# Tuning a minibinder against a bacterial MutT-type NUDIX enzyme

A tryptophan on one of the target's strands was the landmark of this site, with phenylalanines from the starting binder gathered against it. The target was a bacterial 8-oxo-dGTP pyrophosphatase (MutT, NUDIX family), possibly just one domain of it, and the binder had 64 residues. All structures and binding outcomes here were computed, and none was measured.

Target sequence: MLDPVFIAARLAAHAPRSIADRGLRPSAVLVPLFVRQGVDTLLFTRRTRHLNHHRGEISFPGGAWSAGDADLCATALRETEEEMGIAAADVRILGRLDDFISVHGYHVVPFVGSFPWPYPYRVNREEIDEVIEVPLEALRDPDIWHKENWKHRGRLHPVHFYTVGEHEIWGLTAAILRQFLKRLFD

Starting binder: QEFFVFDFDFSAEEFREALRLFEEADDDDDDDDGGSSSEMSYLKSLLLQAFALFDALYERYENQ

Here is the predicted structure of the unmutated complex.
């Protein structure tokens, strides 16, 4: 069971990359930690697909900045509360990770926070199809991670993948997860 | 470089399939079978849009 002070110290040991770009849409996500029966655990969500062809993709809770958000940390907390019913006051922010840029022009800032468990979630089923809770140690198994190098215009771009049971976490979410795990355990 | 990420709302399997079609198009793809290719054309068009955005963003940051 990880000490929140230890986690905060690990995150603070690396100055996060900040990206200054005026043309991107600001957004934030929460990397939500909790302790379930002595086991450090991460919360993920699977989004509801409007057309219902296939299961939606797995992501951390979050979304775009809105007027009224004091900062991007407030964005992450507001979106998490809207999606999961986890009150902002129940979340302890432990730190943040590097900025990311999505191919859709989002500037994404990941924050790491903890909340108590059991928690009386109030899941917004119009947006969230499934709540996925994964033990942190299971995500450290090297057999579930792999990287595929996408070649585009002579450049190699790594794309990360995590296979968790029948779930596949990839792209943005896997990149954030990979960085989080490296910051904690490397 | 690793800060540029894919945030598509489709599966990893769909992503890999669209990449295969994108690679095939570079090799001279003269396919008259229109039926099944229309679903793959949709995935390919999503990738082309995302690649165009990626190229514009990457060029901006590479020059800084």
């Amino acid at each position: 069971m990880l000490d929140p002070v230890f986690i905060a110290a690990r995150l603070a040991a690396h100055a996060p990359r900040s990206i200054a770009d005026r043309g991107l849409r600001p957004s934030a996500v929460l990397v939500p930690l909790f302790v379930r029966q002595g086991v450090d655990t991460l919360l993920f969500t699977r989004r509801t697909r409007h057309l219902n062809h296939h299961r939606g993709e797995i992501s951390f809770p979050g979304g775009a900045w809105s007027a009224g958000d004091a900062d991007l940390c407030a964005t992450a907390l507001r979106e998490t509360e809207e999606e999961m019913g986890i009150a902002a006051a129940d979340v302890r922010i432990l730190g943040r990770l590097d900025d990311f840029i999505s191919v859709h022009g989002y500037h994404v800032v990941p924050f790491v926070g903890s909340f108590p468990w059991p928690y009386p979630y109030r899941v917004n089923r119009e947006e969230i199809d499934e709540v996925i809770e994964v033990p942190l140690e299971a995500l450290r198994d090297p057999d579930i991670w792999h990287k595929e190098n996408w070649k585009h215009r002579g450049r190699l771009h790594p794309v990360h993948f995590y296979t968790v049971g029948e779930h596949e976490i990839w792209g943005l979410t896997a990149a954030i997860l990979r960085q989080f795990l490296k910051r904690l355990f490397d | 470089q690793e800060f540029f990420v894919f945030d598509f709302d489709f599966s990893a399997e769909e992503f890999r399939e669209a990449l295969r079609l994108f690679e095939e198009a570079d090799d001279d793809d003269d396919d008259d079978d229109g039926g099944s290719s229309s679903e793959m054309s949709y995935l390919k068009s999503l990738l082309l849009q995302a690649f165009a955005l990626f190229d514009a963003l990457y060029e901006r940051y590479e020059n800084q």

That tryptophan was target W170. The binder's N-terminal loop paired backbone to backbone with target I101 and V103, its first helix covered W170, and its second ran past V103 and H157. Each design was built on the best design so far, and substitutions always refer to the binder.

## D7H + A12H + Y61H

Loop residue D7 had hydrogen-bonded to target S102 and H104. A12, in the first helix, had sat against target F161, E168 and W170, and Y61, in the second, against I19 and I101.

With these histidines in place, binding was predicted to be far poorer, and the starting binder stayed. No reliable bound arrangement emerged. Crowding at position 12 or lost contacts at the other sites could each have contributed.

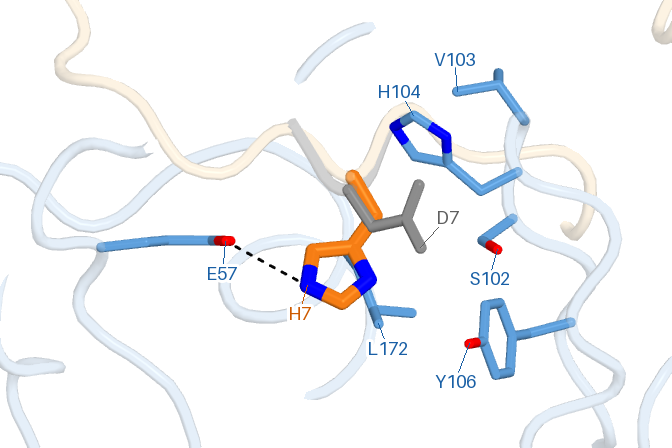
D7H near target S102, H104 and L172, with the old side chain gray, the new one orange and target residues blue. Throughout, dashed lines are the polar contacts of just the one model drawn; the text follows the consensus of the predictions, so the two can differ.

## D9N

Binder D9, in the N-terminal loop, had only grazed target E57.

Basically, D9N pushed predicted binding upward, and it was kept. The asparagine lay against target R47 and G56 and hydrogen-bonded to the backbone of T48 and E57, while binder E14 and E39 picked up target H54. An amide can donate hydrogen bonds where a carboxylate cannot, and removing a negative charge beside E57 probably helped too.

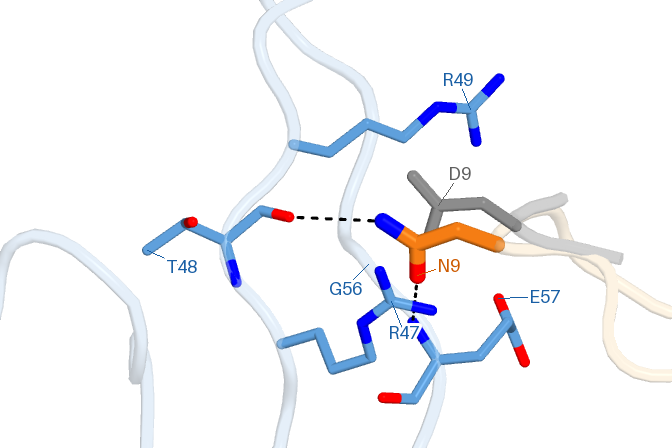
D9N among target R47, T48, R49, G56 and E57.

## Q1D

Q1, at the binder's tip, had made no lasting contact with the target.

The computed verdict on Q1D was that binding worsened, so glutamine stayed. The aspartate hydrogen-bonded to target Q179 but also came close to target D98. Repulsion between the acids may have outweighed the new bond.

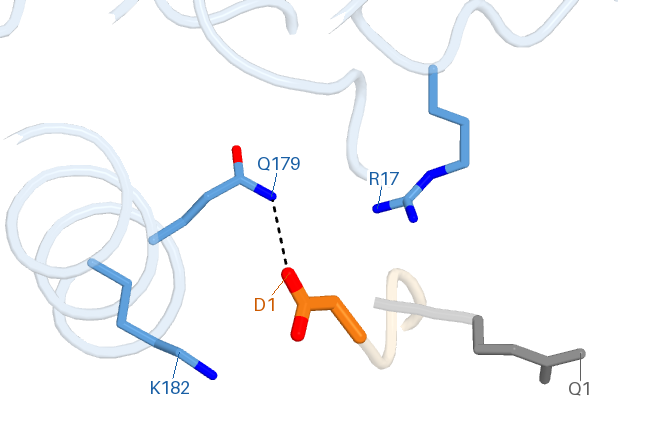
Q1D near target R17, Q179 and K182, with the old binder laid onto the new pose.

## A50G

A50, in the binder's second helix, had rested on target V103.

The binder bearing A50G was predicted to stick about as well as the best design so far, and was not adopted. Glycine hardly reached V103, and contacts elsewhere came and went. The alanine's methyl group apparently contributed little.

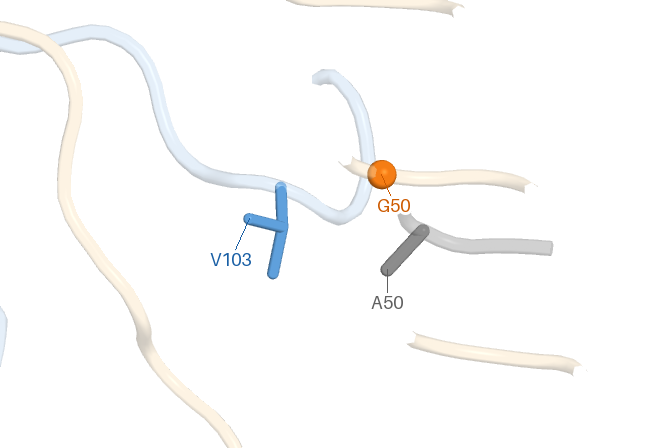
A50G beside target V103.

## D7E + N9D + A12G

Binder D7 had bonded to target S102 and H104, N9 had held the backbone of T48 and E57, and A12 had touched F161 and W170.

The way I saw it, this was a large predicted loss, and it was dropped. E7 lost the S102 bond, D9 merely brushed the target loop, and G12 made a backbone hydrogen bond to target E168. Undoing D9N probably explained part of the loss, although the other substitutions may have added to it.

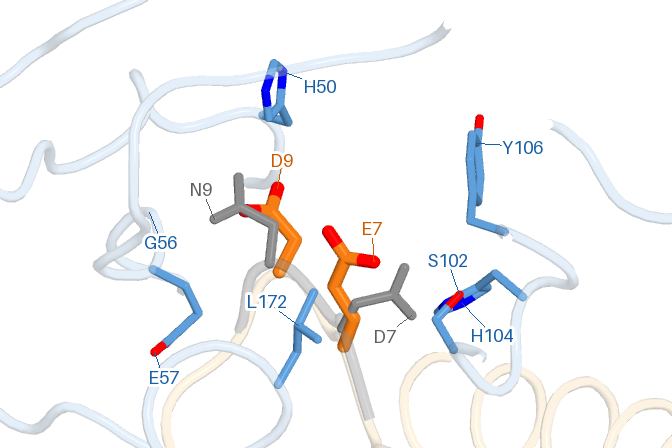
D7E and N9D near target G56, E57, S102, H104 and L172.

## V5F + N9D + F54Y

Binder V5 had lain against target F100, S102 and L172, and N9 against R47 and G56. F54, in the second helix, had contacted target V103, W150, H152 and H157.

Modelled in complex with the target, this variant seemed a weaker binder and was set aside. F5 kept the backbone pairing and reached target A175, and Y54 added a hydrogen bond to H157. D9 again lost the asparagine's bonds, making it the likeliest culprit and obscuring what the aromatic substitutions did.

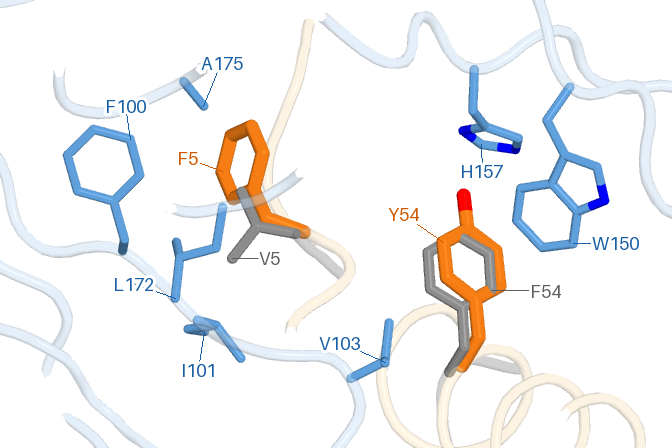
V5F and F54Y with target F100, V103, W150, H157, L172 and A175.

## E14R + E39A + L57I

The binder's helices had supplied E14, salt-bridged to target R49, and E39, touching target L51. Both had hydrogen-bonded to target H54. Binder L57 had only skimmed target L24, I101 and S102.

With these substitutions, binding was expected to be much poorer, and none was kept. R14 touched H54 without the old bonds, A39 lost contact, and I57 settled against L24 and I101. The loop carrying R49 and H54 plausibly preferred acidic partners, though no substitution was tested alone.

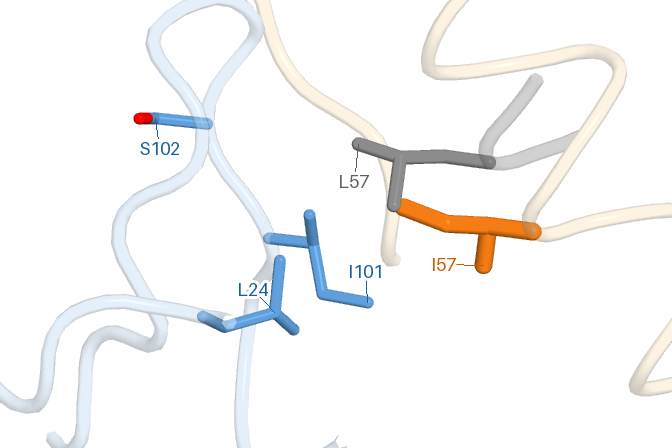
L57I beside target L24, I101 and S102.

## F3I + A12G + S41Q

Binder F3 had covered target R17, I19 and I101, and A12 had touched F161 and W170. S41, in the second helix, had no regular target partner.

Basically, the trio moved predicted binding upward, and all three were carried forward. I3 kept the phenylalanine's partners and its backbone pairing with I101, G12 traded packing for a backbone bond to target E168, and Q41 stayed clear. Glycine may have let the helix approach more closely, but it had also appeared in a losing design, so the credit remained uncertain.

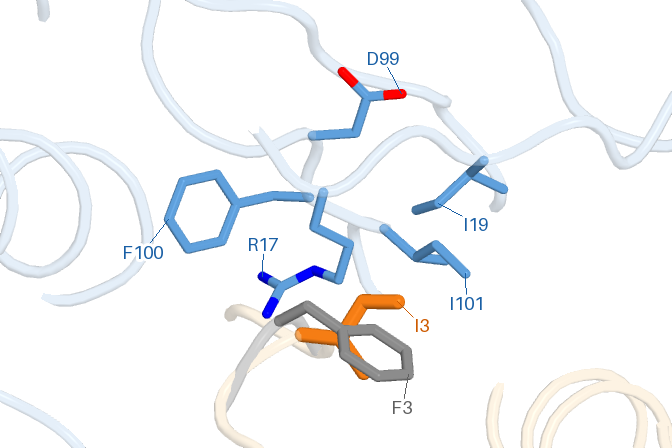
F3I among target R17, I19, F100 and I101.

## F6H + F15E + Y58R

Binder F6 had nestled among target V103, W150, V159 and W170. F15, in the first helix, had also touched W170, while Y58, in the second, had lain along R155 and H157.

The predicted verdict was that binding worsened sharply, and the design was discarded. It could not be placed on the target with confidence. Polar groups facing a greasy patch and an arginine beside target R155 were both plausible causes.

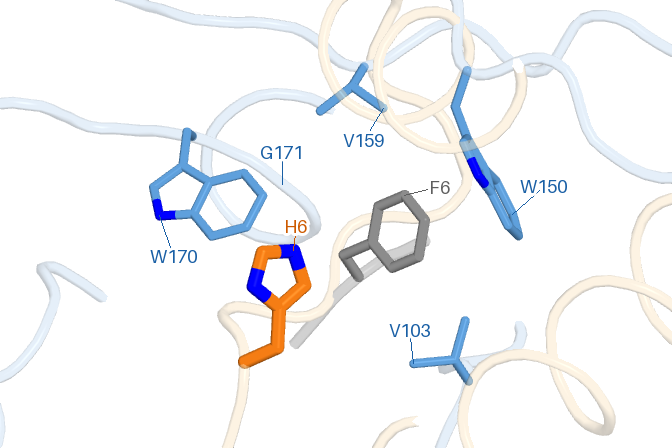
F6H near target V103, W150, V159 and W170, with the variant laid onto the earlier design's pose.

## E2W + F6Y + F54G

Binder E2 had touched target P158 and hydrogen-bonded to H160. F6 and F54 had both contacted target V103 and W150, with F54 also reaching H152 and H157.

The binder bearing these substitutions was predicted to stick far worse than the best design so far, which stayed. Again there was no dependable pose. Glycine removed a whole ring and tends to loosen helices, making F54G a reasonable but unproven suspect.

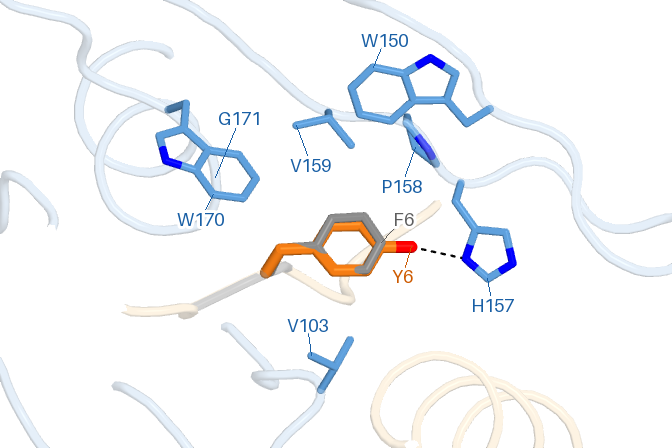
F6Y amid target V103, W150, H157, V159 and W170.

## F8H + L19A + L53G

Loop residue F8 had leaned on target V103 and H104. In the helices, binder L19 had grazed target W150, and L53 had touched H104.

As I read it, this was a large loss in modelled binding, and it was rejected. H8 retained only H104, G53 scarcely reached V103, and A19 contacted W150. Binder I3 also slipped off target I19 and I101. Thinner cover around V103 and H104 may have unsettled the N-terminal loop.

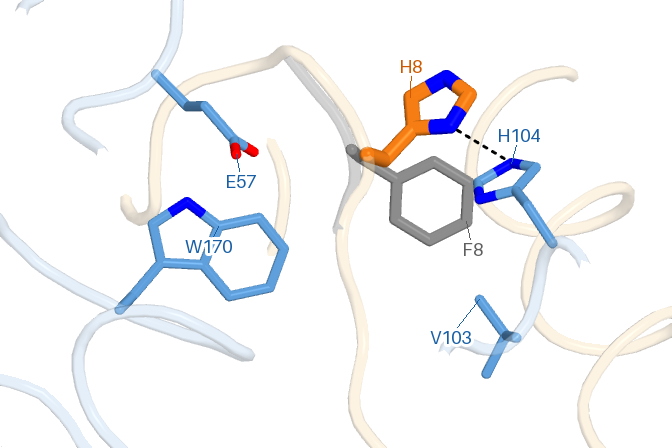
F8H near target E57, V103, H104 and W170.

## F4V + L43I + F54Y

Binder F4 had rested on target I101, and L43, in the second helix, had brushed R49. F54 had contacted target V103, W150, H152 and H157.

In the modelled complex, this variant seemed a stronger binder and became the best design so far. V4 and I43 made only glancing contacts, while Y54 hydrogen-bonded to target H157 and binder L57 settled onto I101 and V103. The hydroxyl may have helped, as may room freed by the smaller valine. F54Y's earlier loss had come alongside V5F + N9D, so neither design isolated it.

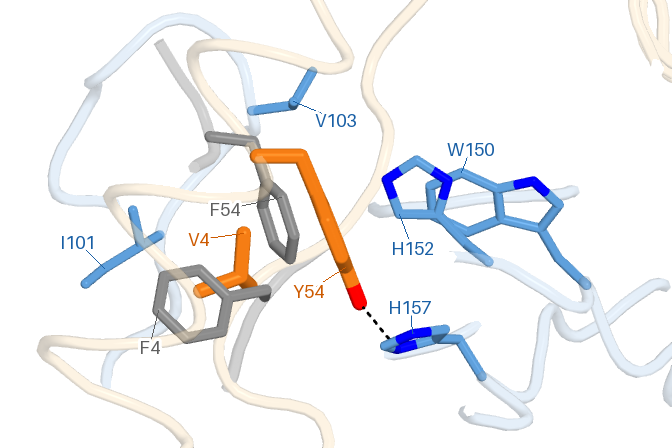
F54Y and F4V with target I101, V103, W150, H152 and H157.

## V5Q + L19A + L53N

Binder V5 had touched target F100 and L172, L19 had rested on W150, and L53 by now only skimmed V103.

With these substitutions, binding was predicted to be better, and all were kept. Q5 preserved the backbone pairing and extended to target A175, A19 still touched W150, and N53 hydrogen-bonded to the backbone of V103. Binder E2 also gained a salt bridge to target K147. An amide meeting an exposed backbone group was an appealing explanation, though untested on its own. L19A had now appeared in both a gain and a loss.

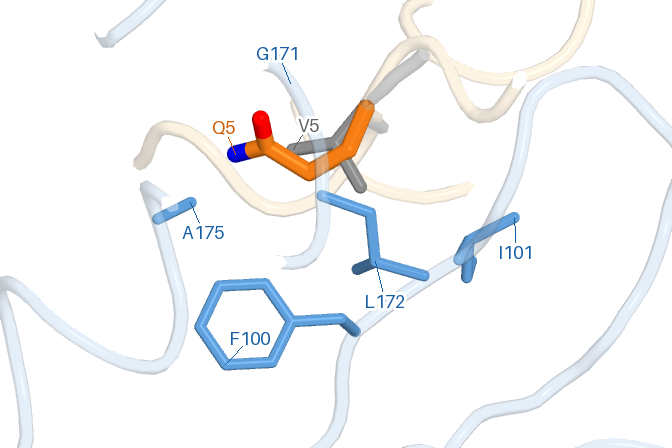
V5Q among target F100, I101, L172 and A175.

## V4I + D7E + N9D

Binder V4 had grazed target I101 and V103. D7 had contacted target H104 and L172 while sitting near the like-charged E57, and N9 had bonded to the backbone of T48 and E57.

Basically, this combination pushed computed binding downward, and it was dropped. I4 remained peripheral and E7 added contact with target S102, but D9 lost its hold and binder E14 lost target R49. Every return to aspartate at position 9 had lowered the prediction, consistent with a need for the amide.

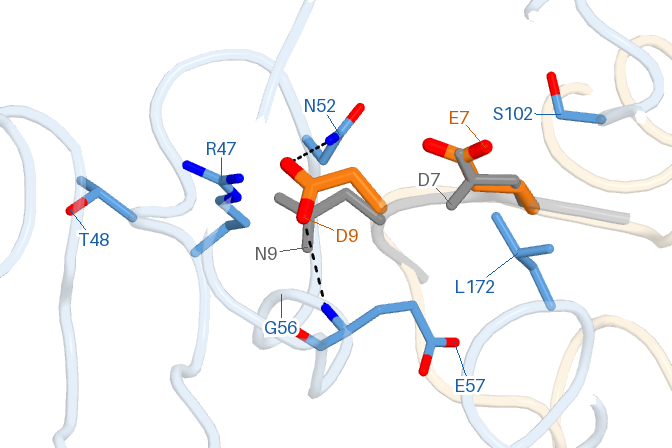
N9D and D7E near target R47, T48, G56, E57, S102 and L172.

## E2H + F6Y + E13K

Binder E2 had engaged target K147, P158 and H160, and F6 had lain against V103, H157 and V159. E13, in the first helix, had barely met target E168.

The modelled verdict was that binding worsened, so nothing was carried forward. H2 kept only P158, Y6 gained a hydrogen bond to H157, and K13 stayed marginal. Losing the K147 salt bridge may have mattered, as may putting a hydroxyl into a largely nonpolar pocket.

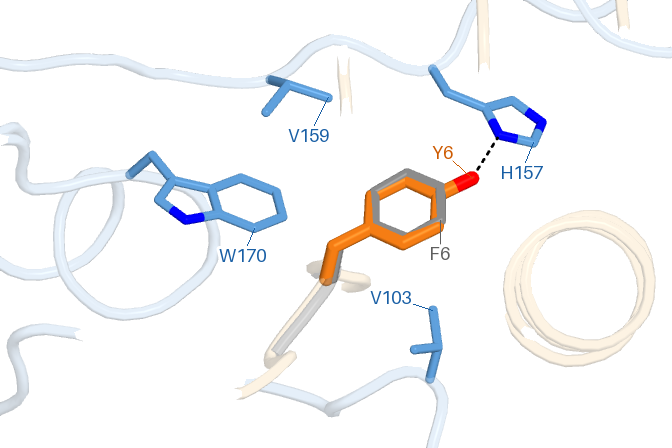
F6Y beside target V103, H157, V159 and W170.

## E13A + D28G + S36A

Binder E13 had only brushed target E168. D28 and S36, in the loop between the helices, had made no consistent target contact.

The binder bearing these substitutions was expected to stick about as well as the best design so far, which was retained. The new residues were just as detached, suggesting that these positions mattered little to the interface.

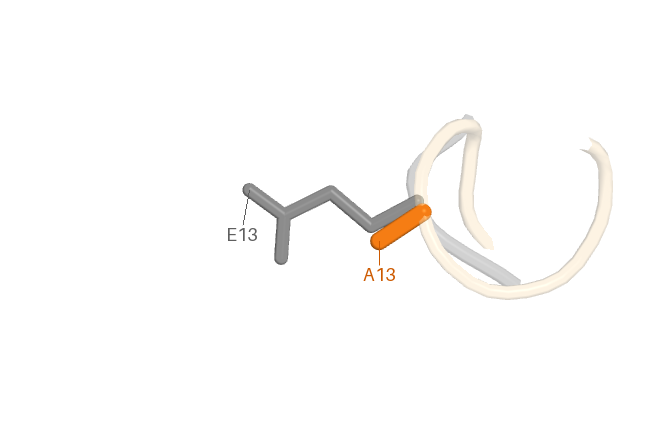
E13A, with no target residue close enough to be drawn.

## F22V + E59D + R60E

Binder F22, in the first helix, had touched target H152. In the second, E59 had salt-bridged to target R155, and R60 had no steady partner.

To my eye, this was a non-event for predicted binding, and it was not adopted. D59 preserved the salt bridge, while V22 only grazed target H152 and E60 only grazed target R22. Either acid seemed able to serve R155.

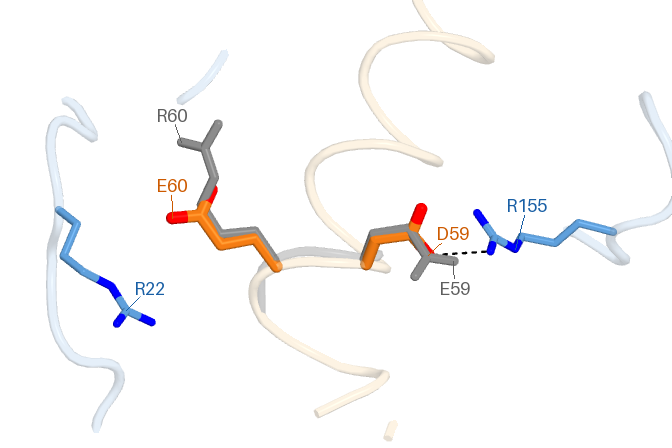
E59D and R60E near target R22 and R155.

## What this target wants from a binder

The best design overall came from V5Q + L19A + L53N and also carried F3I + F4V + D9N + A12G + S41Q + L43I + F54Y. It was predicted to bind far better than the starting binder, with a confidently modelled interface.

Final binder: QEIVQFDFNFSGEEFREAARLFEEADDDDDDDDGGSSSEMQYIKSLLLQAFANYDALYERYENQ

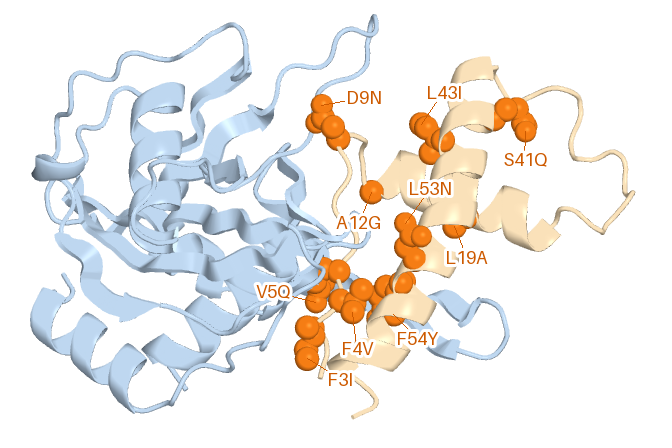
The whole final complex, with the target pale blue, the binder pale orange and side chains that differ from the start as orange spheres.

The predictions favored an extended N-terminal loop whose backbone paired with target I101, V103 and L172, with isoleucine and glutamine fitting at binder positions 3 and 5. The clearest preference, isolated by a single substitution, was asparagine over aspartate at position 9, facing the backbone of target T48 and E57.

Evidence from combined substitutions favored phenylalanines at binder positions 6, 8 and 15 around target V103, V159 and W170, a small residue at 12, an amide at 53 and an aromatic ring at 54 against target H157. Acids appeared to suit binder position 2 near target K147, positions 14 and 39 near R49, and position 59 near R155.

The predictions argued against aspartate at binder position 1 or 9 and, less directly, against polar replacements for those phenylalanines or glycine at 53 or 54. Binder positions 13, 22, 28, 36, 50 and 60 looked tolerant of the substitutions in the designs that left predicted binding about level.